# Changing a minibinder against a Mesorhizobium head-tail adaptor protein

Target, the head-tail adaptor protein: MIAAGRMDRRINIQRVTESRDPTYGAVTETWSDWKTGVHAGLTQSTGREYLNTDQPVSERRKVFLVRYIDGLRVRDRIVFDSASYDIRDIREIGRRRFQEVHCEATT

Starting minibinder: QIILLLYGMYHRIFIDENNNFLIEGKRFKFESFEDFARLIREYAKSMASEKVIDEAIEEIREDYDAGEYLGYFPDQ

Predicted starting complex, target first:
């Protein structure tokens, strides 16, 4: 568990827009940057689920600590170190002070 | 839990219902927010200026007054 660290990472947050082909009805998803250059600390959750496992944290799973971002959605995704991560959970610390963004690589 | 942020360095502070707080493995007993603030200033005095520490503590006061610190307390 990481109890202290530096907010020295940069992440982008992408948001999906859906469109439907008027001829065939197929849904097309387009991802675009919603926020870029967001300062984050690469950390680990302080939740009880990490204490109930004796397995190491997967390299595919990451937790980013960020200052509170109004309007952040679980459907959004993280781009970090040129890789995309699906957001699995967003946990608030304090009253709109910080958020832990729990995510997993999409690969 | 509460985050103390000094110059982009975050420090997690865990507070239990018995007025203990834990910061980076060190446990402190406090009687009031003012006592908590004094202990935090002493802990952080080598890390940042008094002004920066005081500003961070005032952000923490808002969370403390709202009760936004209760929850998980790591086993030491």
């Amino acid at each position: 568990m990481i109890a202290a660290g530096r907010m020295d990472r940069r992440i982008n947050i992408q948001r999906v827009t859906e469109s439907r082909d008027p001829t065939y009805g197929a849904v097309t998803e387009t991802w675009s940057d919603w926020k870029t250059g967001v300062h984050a600390g690469l950390t680990q959750s302080t939740g009880r689920e990490y204490l109930n496992t004796d397995q190491p944290v997967s390299e595919r799973r990451k937790v980013f600590l960020v200052r509170y971002i109004d309007g952040l959605r679980v459907r959004d995704r993280i781009v970090f170190d040129s890789a995309s991560y699906d957001i699995r959970d967003i946990r608030e610390i304090g009253r709109r002070r910080f958020q832990e963004v729990h995510c997993e690589a999409t690969t | 839990q509460i985050i103390l942020l000094l110059y982009g360095m975050y420090h997690r502070i865990f507070i239990d219902e018995n007025n203990n707080f834990l910061i980076e493995g060190k446990r402190f007993k406090f009687e009031s927010f003012e006592d908590f603030a004094r202990l935090i200033r002493e802990y952080a005095k080598s890390m940042a200026s008094e002004k920066v520490i005081d500003e961070a503590i005032e952000e923490i006061r808002e969370d403390y007054d709202a009760g936004e610190y209760l929850g998980y307390f790591p086993d030491q």

All structures and binding changes described here were computed predictions, not experimental observations.

## Ile3 to Phe, Tyr10 to Val

These changes were predicted to be highly detrimental to binding, leaving no reliable pose. In the parent sequence, binder Ile3 packed against target Leu65, Ile93 and Phe98. Binder Tyr10 lay against target Ala4 through Met7 and Leu65, hydrogen-bonding to target Thr43. Phenylalanine may have crowded the first site, or valine underfilled the second.

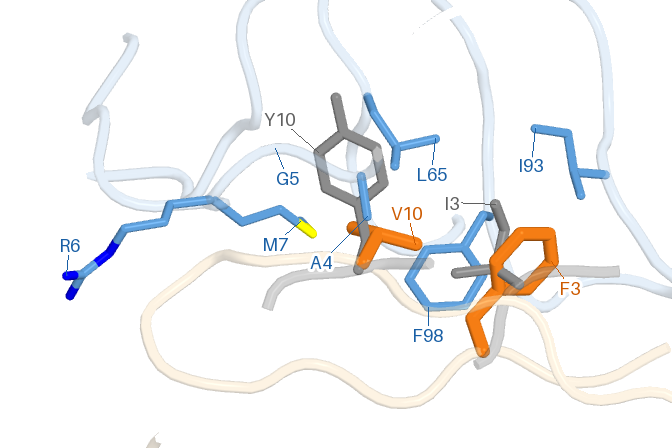
Ile3 to Phe and Tyr10 to Val (old side chains gray, new orange), with target residues including Met7, Leu65 and Phe98 in blue. Here and below, any dashes link polar atoms that lie close in one sampled model; the text goes by what most predictions agree on, which may be fewer bonds.

## Glu24 to Trp, Asp63 to Trp

There was reason to expect much weaker binding from this pair, which gave no dependable complex. Binder Glu24 had touched target Ala4, while binder Asp63, on the second helix, made a salt bridge with target Arg97 and a hydrogen bond to the target's Arg95 backbone. Bulky, uncharged tryptophan probably could not replace that carboxylate.

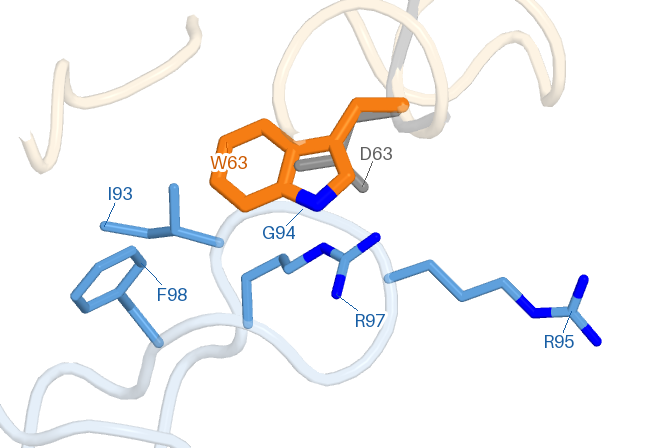
Asp63 to Trp, overlaid on the parent pose beside target Arg95 and Arg97.

## Gln1 to Glu, Glu62 to Lys

As far as predicted binding went, these changes were severely detrimental, and docking became uncertain. Binder Gln1 had contacted target Thr46 and Ile93, and binder Glu62 had paired with target Arg97. Lysine plausibly turned that attraction into repulsion.

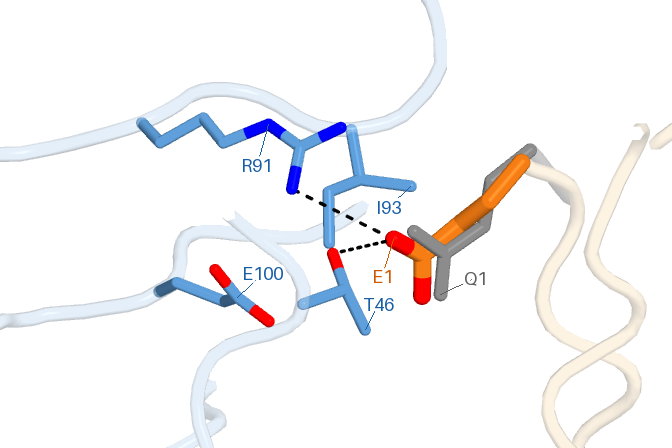
Gln1 to Glu near target Thr46, Ile93 and Glu100.

## His11 to Phe, Glu24 to Ile

Basically, these changes pushed predicted binding upward. Binder His11, on the second strand, had only grazed target Ala3 and Ala4. Phenylalanine packed against that Ala4, and isoleucine kept the binder loop's contact with it. Nonpolar neighbors probably suited alanine's methyl group, although binder Gln1 and Arg12 each lost a hydrogen bond. Both changes entered the parent sequence.

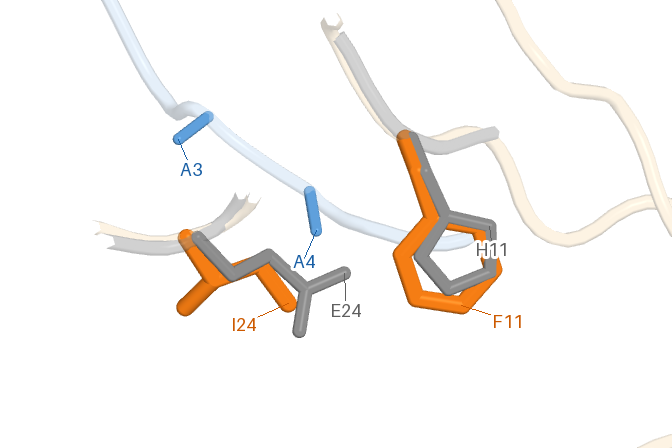
His11 to Phe and Glu24 to Ile beside target Ala3 and Ala4.

## Tyr10 to Glu, Glu62 to Lys, Gln76 to Asn

Our model suggested that this candidate recognized the target far less well, finding no convincing placement. It replaced the binder's well-packed Tyr10 ring with a charge and reversed the charge facing target Arg97. Either could have done the damage, whereas binder Gln76 had no stable contact to lose.

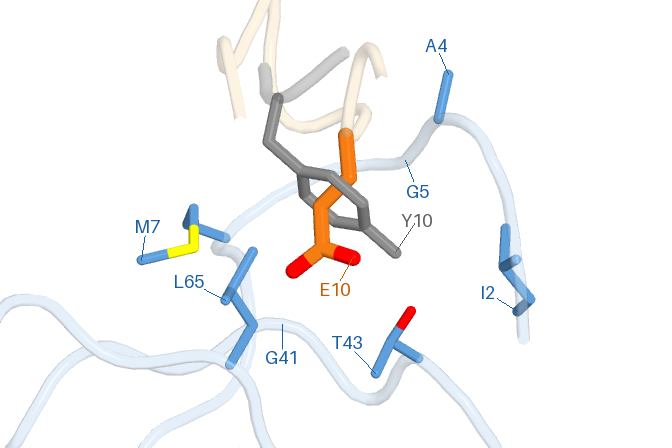
Tyr10 to Glu, overlaid on the parent pose near target Gly5, Thr43 and Leu65.

## Tyr7 to Lys, Phe11 to His, Ala44 to Val

Relative to the parent sequence, this trio was predicted to be very harmful to binding, with no trustworthy pose. Of these binder residues, only Phe11 had steadily touched the target, at Ala4. Since the starting design had docked with histidine there, contacts did not explain so large a drop.

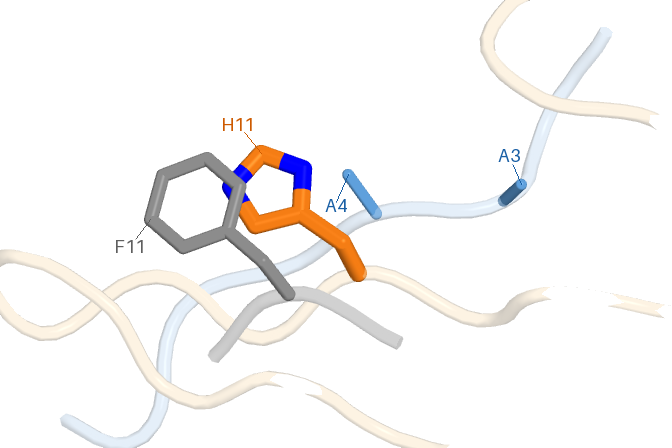
Phe11 to His beside target Ala3 and Ala4.

## Leu22 to Ile, Lys26 to Glu, Leu39 to Gln

There was reason to expect stronger binding from these changes. None of the positions, on the binder's third and fourth strands and first helix, steadily contacted the target before or after. Elsewhere, binder Leu5 gained packing against target Arg67, and binder Glu68 a salt bridge with target Arg95. The benefit was presumably indirect, and all three changes were carried forward.

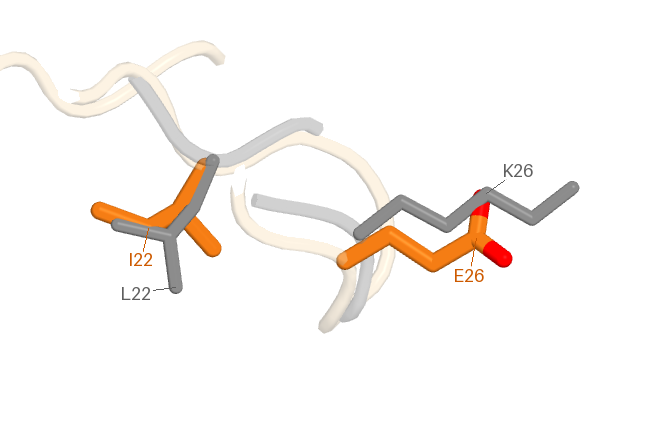
Leu22 to Ile and Lys26 to Glu, with no target residue close enough to draw.

## Ile3 to Phe, Ala66 to Leu

For modelled binding, this pair was strongly detrimental, yielding no credible complex. Binder Ile3 had nestled against target Leu65, Ile93 and Phe98, while binder Ala66 just brushed target Arg95. This second setback involving Phe3 suggested limited room in the hydrophobic patch, though that change was never tested alone.

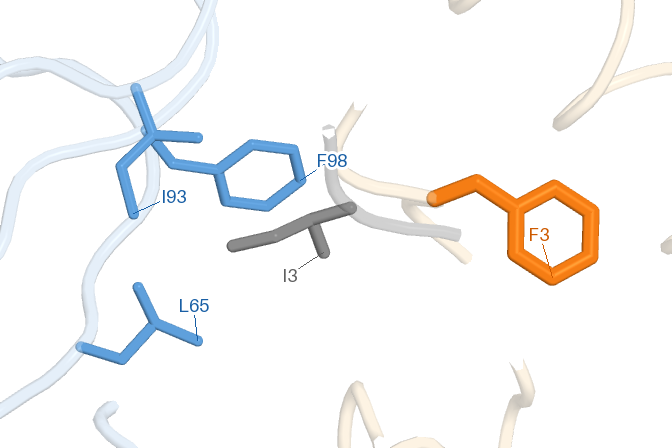
Ile3 to Phe, overlaid on the parent pose against target Leu65, Ile93 and Phe98.

## Tyr10 to Thr, Glu59 to Leu

In short, these changes drove predicted binding sharply downward and left the pose unresolved. Threonine suits strands but probably lacked the reach of binder Tyr10 toward target Thr43 and Leu65. Leucine could not retain binder Glu59's salt bridge with target Arg67.

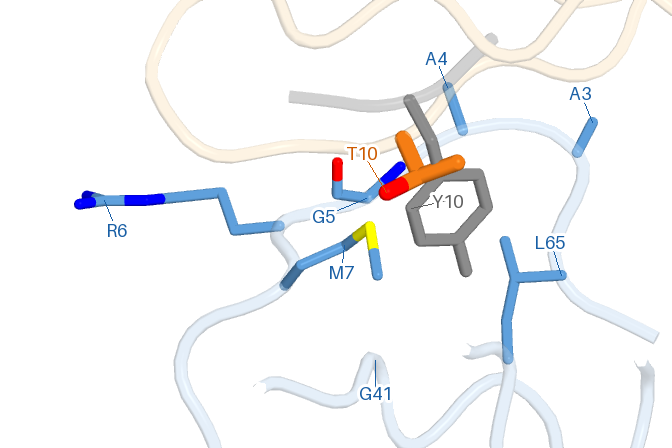
Tyr10 to Thr, overlaid on the parent pose near target Gly5, Met7 and Leu65.

## Tyr7 to Asp, Leu70 to Lys

Our model suggested that these loop changes enhanced recognition. Neither old residue had a steady target contact; afterward, binder Asp7 only skimmed target Arg6, and binder Lys70 still had none.

Elsewhere, binder Glu59 gained a backbone hydrogen bond with target Arg97, and binder Asp63 shifted its packing from target Gly94 to Arg95. Binder Tyr10 traded its hydrogen bond with target Thr43 for packing, while binder Leu5 lost contact with target Arg67. An acid near arginine may have helped, but the cause remained unclear. Both changes joined the parent sequence.

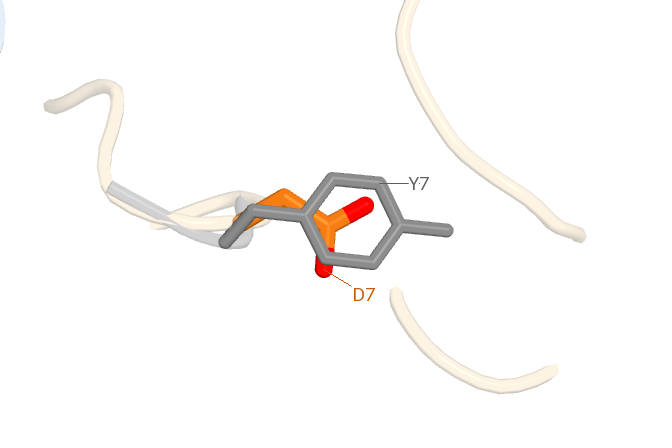
Tyr7 to Asp, with no target residue near enough to show.

## Tyr10 to Arg, Glu62 to Asp

Compared with the parent sequence, this candidate was expected to bind far worse, and it had no reliable placement. Arginine put a charge where binder Tyr10 had packed against target Met7 and Leu65. Aspartate preserved binder Glu62's charge but may have been too short to reach target Arg97.

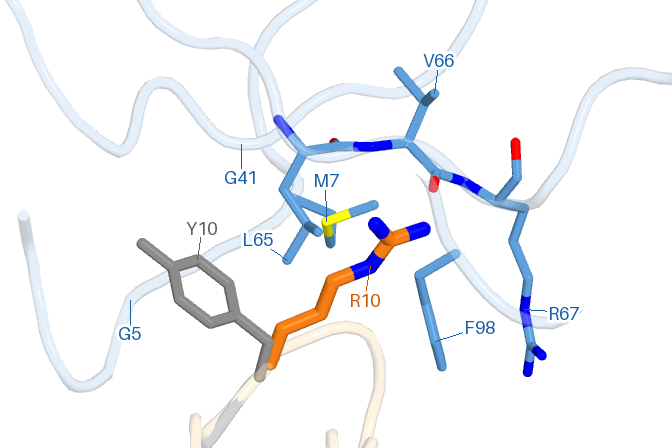
Tyr10 to Arg, overlaid on the parent pose near target Met7, Leu65 and Arg67.

## Glu68 to Leu, Tyr69 to Phe

There was reason to expect neither stronger nor weaker binding here. Leucine packed against target Gly94 and Arg95 as binder Glu68 had, suggesting that this loop position did not need a charge. Phenylalanine lost only binder Tyr69's glancing touch on target Gly94. Neither change was kept.

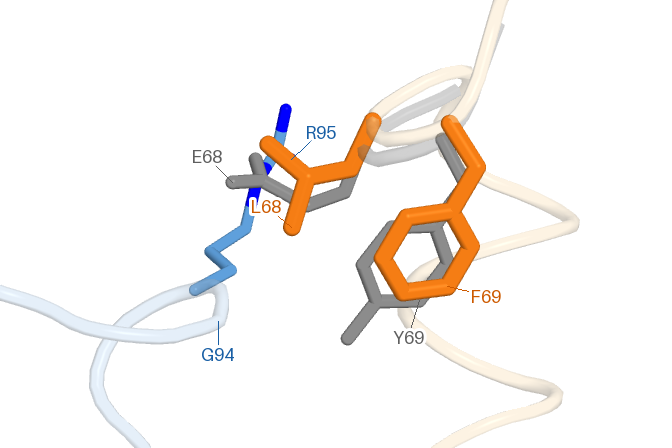
Glu68 to Leu and Tyr69 to Phe beside target Gly94 and Arg95.

## Gln1 to Gly, Asp63 to Ser, Glu68 to Gln

As for computed binding, this combination was very detrimental, with no clear docking arrangement. Glycine removed the side chain resting on target Ile93, and the other changes removed acids beside target Arg95 and Arg97. Because the previous candidate had tolerated an uncharged binder position 68, losing Asp63's salt bridge seemed a likelier cause than losing Glu68.

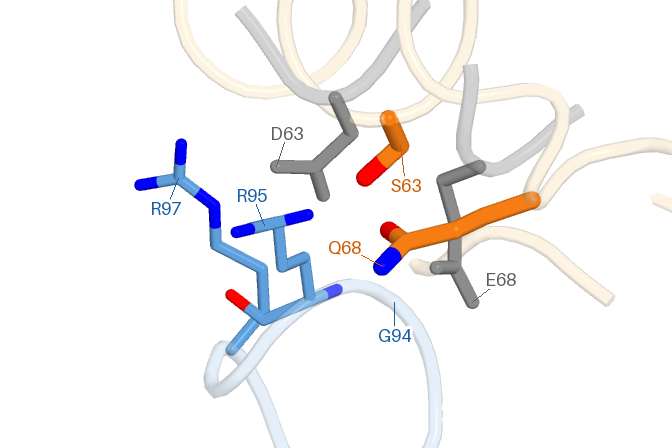
Asp63 to Ser and Glu68 to Gln, overlaid on the parent pose near target Arg95 and Arg97.

## Leu5 to Pro, Asp63 to Thr

Essentially, this pair sent predicted binding steeply downward, and the complex became uncertain. Binder Leu5 had packed against target Phe98, and proline, lacking a backbone NH, may have disrupted its strand. Threonine also removed a charge paired with target Arg97.

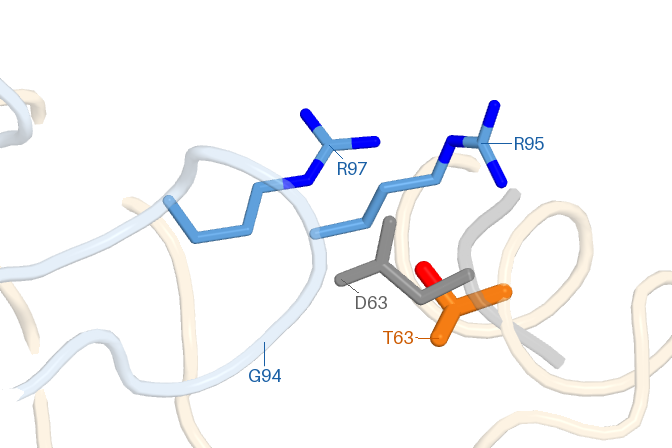
Asp63 to Thr, overlaid on the parent pose near target Gly94, Arg95 and Arg97.

## Gln1 to Glu, Ile24 to Asn, Asp63 to Pro

Our model suggested that these changes greatly hindered recognition, although the candidate still docked. Binder Glu1 kept touching target Ile93 but approached the like charge of target Glu100. Binder Asn24 scarcely reached target Ala4, where isoleucine had packed. Binder Pro63 rested against target Arg97 without the salt bridge or the hydrogen bond to target Arg95. Each change could have contributed.

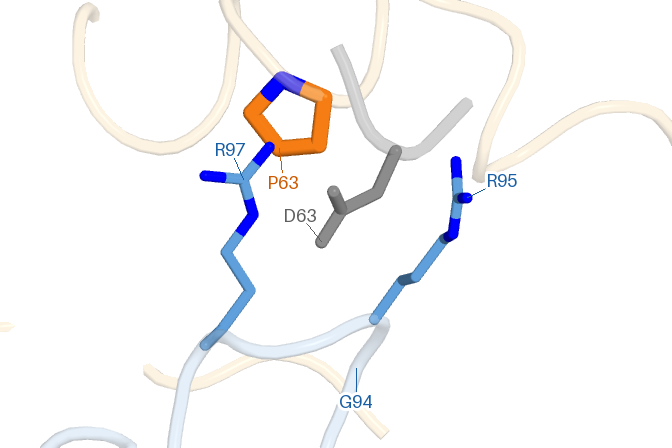
Asp63 to Pro beside target Gly94, Arg95 and Arg97.

## Tyr10 to Asp, Phe11 to Asp

These changes were predicted to be deeply detrimental to binding, leaving no dependable pose. Both binder rings had covered target Ala4, with tyrosine also reaching target Met7, Thr43 and Leu65. Short, charged aspartates probably sacrificed that packing and were costly to bury.

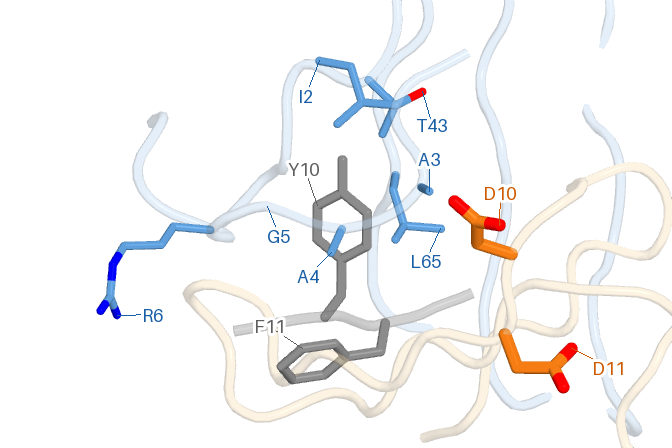
Tyr10 to Asp and Phe11 to Asp, overlaid on the parent pose near target Ala4, Thr43 and Leu65.

## The resulting design and the target's preferences

The best design combined His11 to Phe, Glu24 to Ile, Leu22 to Ile, Lys26 to Glu, Leu39 to Gln, Tyr7 to Asp and Leu70 to Lys. It was predicted to bind far better than the start, with a confidently modelled interface.

Final sequence: QIILLLDGMYFRIFIDENNNFIIIGERFKFESFEDFARQIREYAKSMASEKVIDEAIEEIREDYDAGEYKGYFPDQ

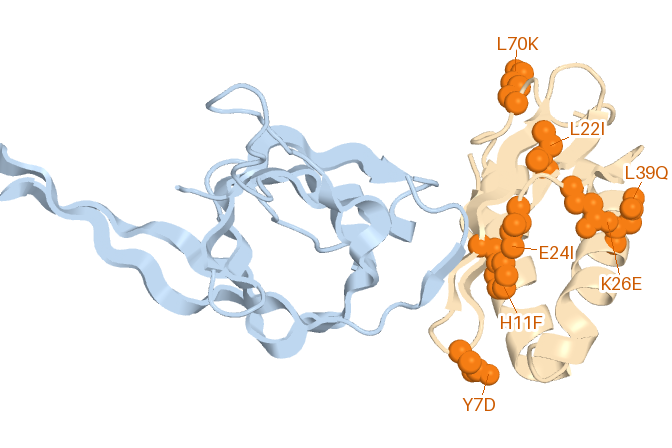
The final complex, with the target pale blue, the binder pale orange and changed side chains as orange spheres.

The predictions favored backbone pairing of binder Gly8, Tyr10 and Arg12 with target Met7, Gly5 and Ala3, with the tyrosine packing broadly and the arginine pairing with target Glu100. They also favored nonpolar side chains: binder Phe11 and Ile24 over target Ala4, and binder Ile3 and Leu5 on the target's Leu65, Ile93 and Phe98 patch. The target's Arg67, Arg95 and Arg97 were best met by the binder's acidic Glu59, Glu62 and Asp63.

The predictions argued against small or charged replacements for binder Tyr10, extra bulk at Ile3, proline within strands or helices, and loss of those helix acids. Because changes always came in groups, each of these preferences remained an inference.